User: The target is a putative acetyltransferase from Paraburkholderia.

Target sequence: MNASGVSYQVVSPADQDAYKQFMTDLFDEELETLPDRLATVSDQQWAEFIKRRAGEHSVLYVARHEGRLVGGGGVGRIEQPSREHTVGLALNVAREYRGQGIGRALLVHTLLWAARAPSVERIELEVTANNASAIHLYQSVGFVVEGVKRDAFKKGERLIDLVQMAITGHDVRLPKC

Starting binder: MKFEGLSPEEFEKKLEEEYEKVVEKANEEGSEEVYEKGFSELTTEVADLEDKDGSGKALNIFKKAIVETEKRLKKKR

The structures and binding effects discussed here, however plausible, are predicted rather than measured.

The first round gives the binder leucine in place of Phe39, aspartate in place of Glu50 and glutamine in place of Asn60. What happens?

Model: Computed binding goes up, and this becomes the parent, the design that further substitutions build on. Glu50 only grazes target Arg104, whereas Asp50 forms a salt bridge with it, a possible source of the gain. Leu39 has less contact with target Leu112 than phenylalanine does, and position 60 has no steady partner either way. Binder Ser40 also loses its hydrogen bonding to target His109.

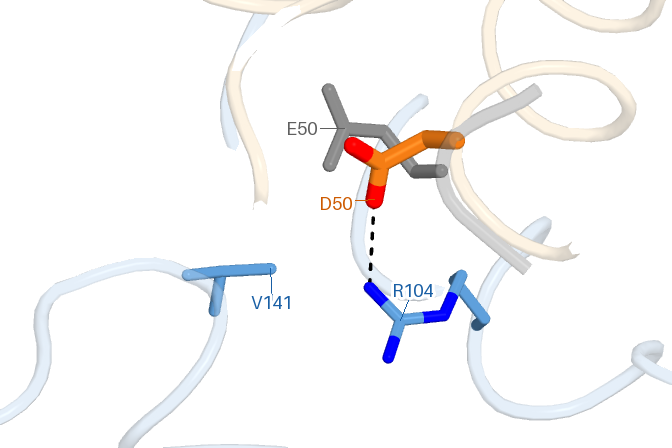
Aspartate (orange) in place of Glu50 (gray), with target Arg104 and Val141 (blue). Dashes in these pictures mark polar contacts in a single prediction; the description keeps to bonds found in a majority of the models.

User: What about valine in place of Asp51 and methionine in place of Ile66?

Model: The pair is expected to reduce affinity sharply, so the parent stays. Val51 touches target Gly101 and Arg104 but cannot keep aspartate's salt bridge to the arginine. Position 66 shifts from target Leu112 to Arg116. The lost charge pairing is a likely cost, though either substitution could contribute.

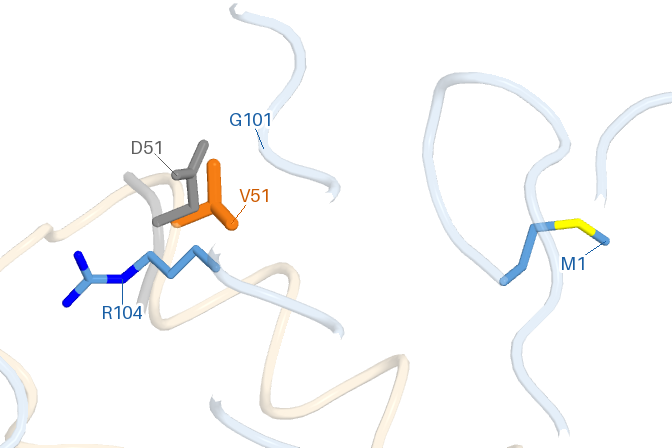
Valine in place of Asp51, with target Met1, Gly101 and Arg104.

User: And asparagine in place of Leu59, with lysine in place of Glu70?

Model: This comes out far behind in the prediction, with no reliable bound arrangement. In the parent, Leu59 rests against target Leu111, and Glu70 pairs with target Arg116. A polar amide probably suits that hydrophobic spot poorly, and lysine may repel the arginine.

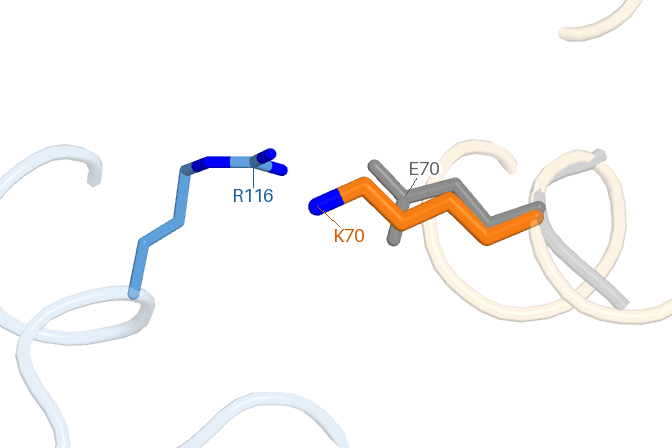
Lysine in place of Glu70, overlaid on the parent's pose, with target Arg116.

User: How do valine in place of Thr43 and methionine in place of Asp51 fare?

Model: They are strongly disfavored by the calculation. Val43 keeps threonine's contacts with target Val108 and His109 but loses Leu112. Met51 lies against target Gln100 and Gly101, giving up the salt bridge to Arg104. Both losses may matter.

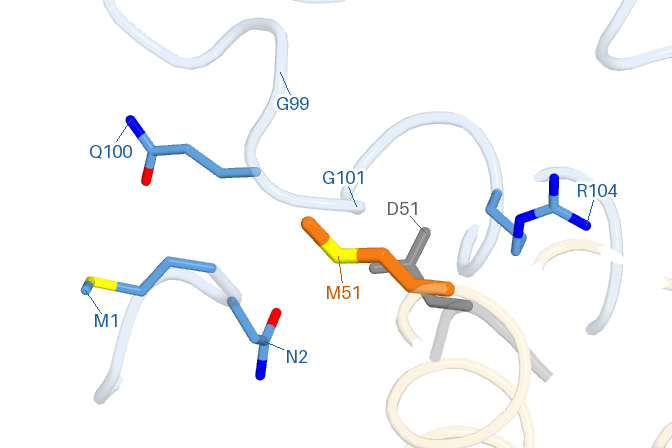
Methionine in place of Asp51, with target Gln100, Gly101 and Arg104.

User: What about valine in place of Thr43, leucine in place of Lys63 and leucine in place of Ile66?

Model: Computed binding falls steeply, and the binder's placement becomes uncertain. The parent's Thr43 and Ile66 both touch target Leu112, while its Lys63 lies along target Ala115, Leu174 and Pro175. Shape and polarity may count for more here than added hydrophobicity.

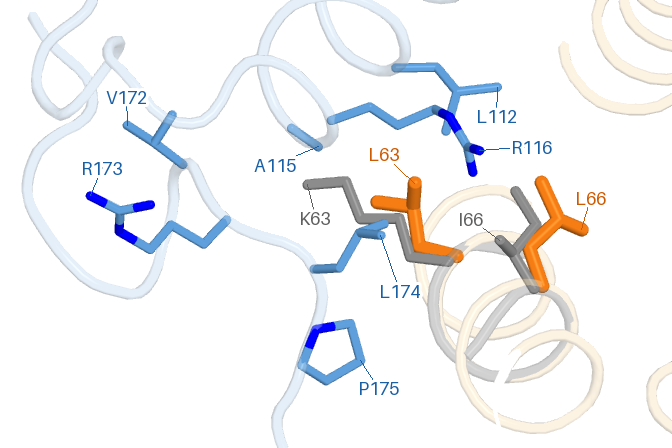
Leucines in place of Lys63 and Ile66, overlaid on the parent's pose, with target Leu112, Ala115, Leu174 and Pro175.

User: Next is alanine in place of Gly38, with glutamate in place of Asp51.

Model: This is expected to enhance affinity and becomes the parent. Glu51 keeps the salt bridge to target Arg104, and its longer side chain also reaches Gly101. Position 38 has no steady target contact before or after, though alanine may stabilize the binder's second helix.

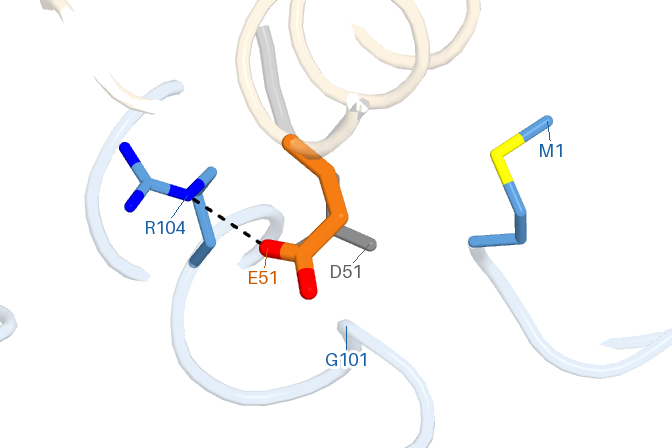
Glutamate in place of Asp51, with target Met1, Gly101 and Arg104.

User: What follows from lysine in place of Asp50, arginine in place of Glu51 and arginine in place of Glu68?

Model: The calculation heavily disfavors them and finds no dependable pose. The parent's Asp50 and Glu51 both form salt bridges with target Arg104, so reversing their charges probably turns attraction into repulsion. Replacing Glu68, which touches target Cys177, may add to the cost.

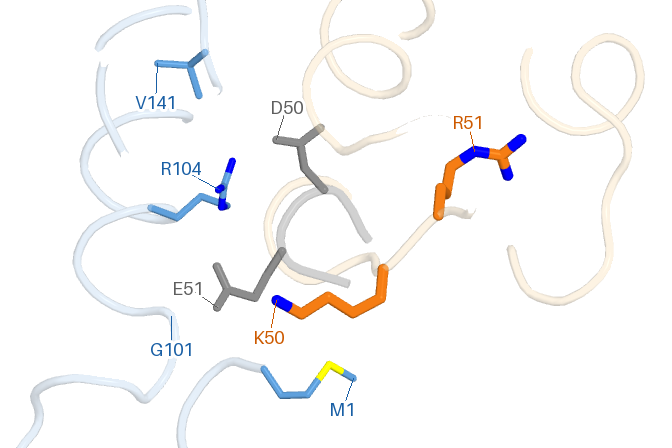
Arginine in place of Glu51 and lysine in place of Asp50, overlaid on the parent's pose, with target Gly101, Arg104 and Val141.

User: And tyrosine in place of Asp48, with tryptophan in place of Arg77?

Model: The pair comes out ahead in the prediction and is carried forward. Asp48 touches target Asn2, whereas Tyr48 has no steady partner, nor does either residue at position 77. The contacts do not explain the gain.

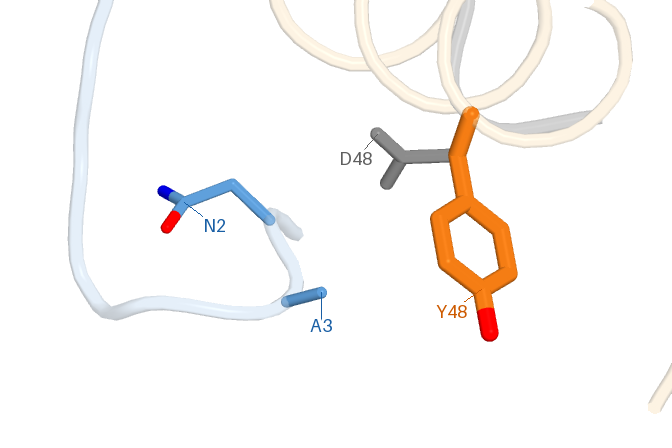
Tyrosine in place of Asp48, with target Asn2 and Ala3.

User: How about methionine in place of Glu51 and aspartate in place of Ile66?

Model: Predicted affinity drops a long way, and no trustworthy pose emerges. Methionine cannot reproduce Glu51's salt bridge to target Arg104, and aspartate puts a charge where Ile66 meets the hydrophobic target Leu112. Either could be responsible.

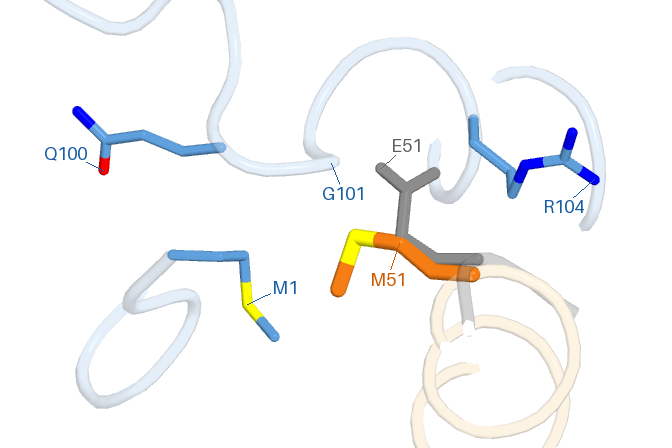
Methionine in place of Glu51, with target Gln100, Gly101 and Arg104.

User: What do serine in place of Tyr35 and aspartate in place of Lys63 do?

Model: They finish far behind in the prediction, leaving the bound position unresolved. The parent's Tyr35 only brushes target Arg116, but its Lys63 hydrogen-bonds to the backbone of target Asp171 and lies against Leu174. A short, acidic side chain probably cannot fill lysine's role.

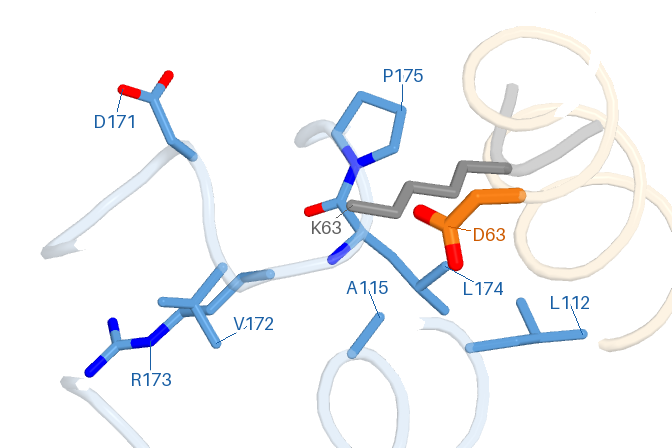
Aspartate in place of Lys63, overlaid on the parent's pose, with target Asp171, Arg173 and Leu174.

User: And methionine in place of Glu51, with alanine in place of Val67?

Model: Computed binding goes down. Met51 still touches target Arg104, but without the salt bridge. Val67 reaches target Leu174, Pro175 and Cys177, while the smaller alanine keeps only Pro175. New hydrogen bonds to the backbone of target Ser140 and Arg173 apparently do not compensate.

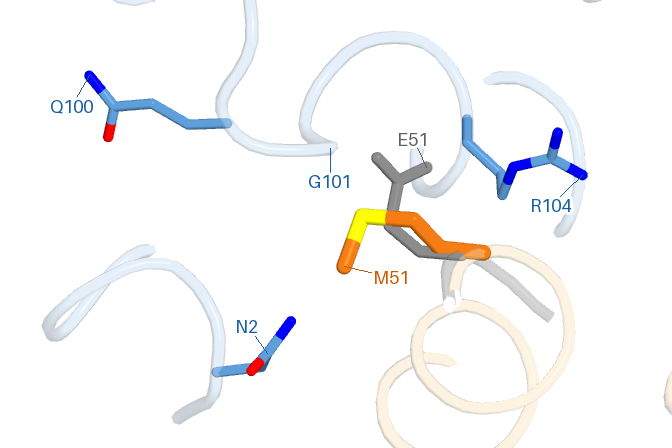
Methionine in place of Glu51, with target Asn2, Gln100, Gly101 and Arg104.

User: This round has glycine in place of the binder's Met1, glutamine in place of Glu45 and asparagine in place of Phe62.

Model: It is expected to reduce affinity greatly. Positions 1 and 45 have no steady target contact in either design. Asn62 still meets target Leu112, but a polar amide is presumably a poorer partner than phenylalanine's ring. Binder Glu51 also loses its salt bridge to target Arg104, although binder Glu70 gains one to target Arg116.

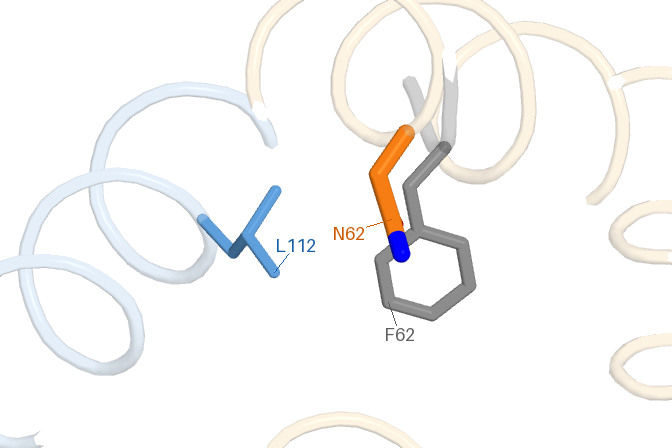
Asparagine in place of Phe62, with target Leu112.

User: What about glutamine in place of Glu41 and valine in place of Glu45?

Model: Computed binding is essentially unchanged, and the parent is kept. Only Glu41's faint contact with target Met1 disappears, and position 45 still has no partner, so these charges seem to matter little.

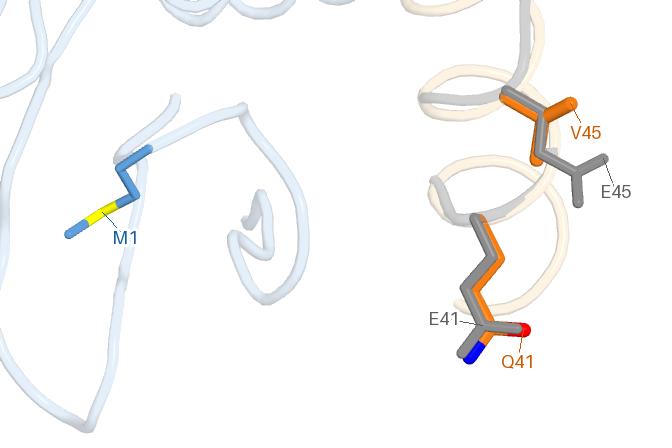
Glutamine in place of Glu41 and valine in place of Glu45, with target Met1.

User: And tyrosine in place of Ser40, with serine in place of Lys63?

Model: The calculation strongly disfavors the pair and cannot place the binder with confidence. In the parent, Ser40 hydrogen-bonds to the backbone of target Tyr8, and Lys63 to that of target Asp171. Tyrosine may be too bulky for the first role, and serine too short for the second.

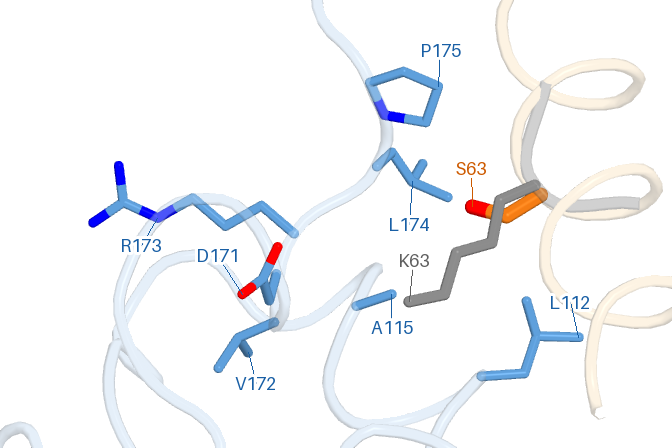
Serine in place of Lys63, overlaid on the parent's pose, with target Asp171, Arg173 and Leu174.

User: How do asparagine in place of Asp53 and leucine in place of Phe62 fare?

Model: They are favored by the calculation and join the parent. Position 53 has no steady contact either way, and Leu62 stays hydrophobic while touching target Leu112 more lightly. The backbones of binder Ser55 and Gly56 gain hydrogen bonds to target Arg104 and Ser140, respectively, and binder Leu59 reaches target Val108, though binder Glu51 sits less closely against target Arg104. The smaller leucine may let the binder settle differently, but its effect is not isolated.

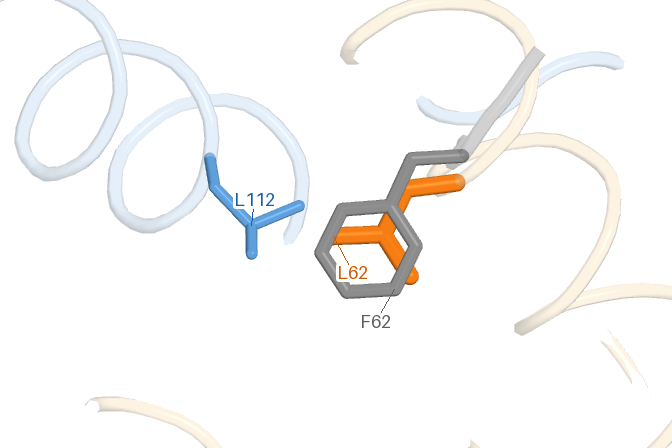
Leucine in place of Phe62, with target Leu112.

User: Which design is best overall?

Model: That latest parent, which comes out far ahead of the start in the prediction and has a confidently modelled interface. It carries Ala38, Leu39, Tyr48, Asp50, Glu51, Asn53, Gln60, Leu62 and Trp77.

Its sequence: MKFEGLSPEEFEKKLEEEYEKVVEKANEEGSEEVYEKALSELTTEVAYLDEKNGSGKALQILKKAIVETEKRLKKKW

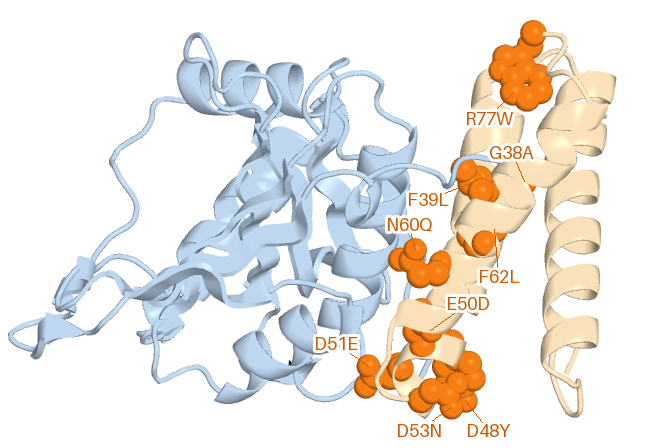
The final complex, with the target pale blue, the binder pale orange and the side chains that differ from the start as orange spheres.

User: What does this target want from a binder?

Model: The predictions favor an interface carried by the binder's second and third helices. At its center, binder Leu39, Thr43, Ala47, Leu59 and Ile66 present largely nonpolar surfaces to the target helix bearing Val108, Leu111 and Leu112. Binder position 62 appears to need a hydrophobic side chain, and leucine suffices.

Around that center, they favor acids facing the target's arginines: binder Glu51 pairs with target Arg104, and binder Glu36 with target Arg116. They also favor keeping the binder's small Ser40 by target Tyr8, its long Lys63 bonded to the backbone of target Asp171 and Arg173, and its Val67 against target Leu174 and Pro175.

Designs fall behind in the calculation when they lose the acid at 51, replace Thr43, Lys63 or Ile66, shrink Val67, put polar groups at 59 or 62, or face the target's arginines with positive charges. Because every round combines substitutions, each of these preferences remains an inference.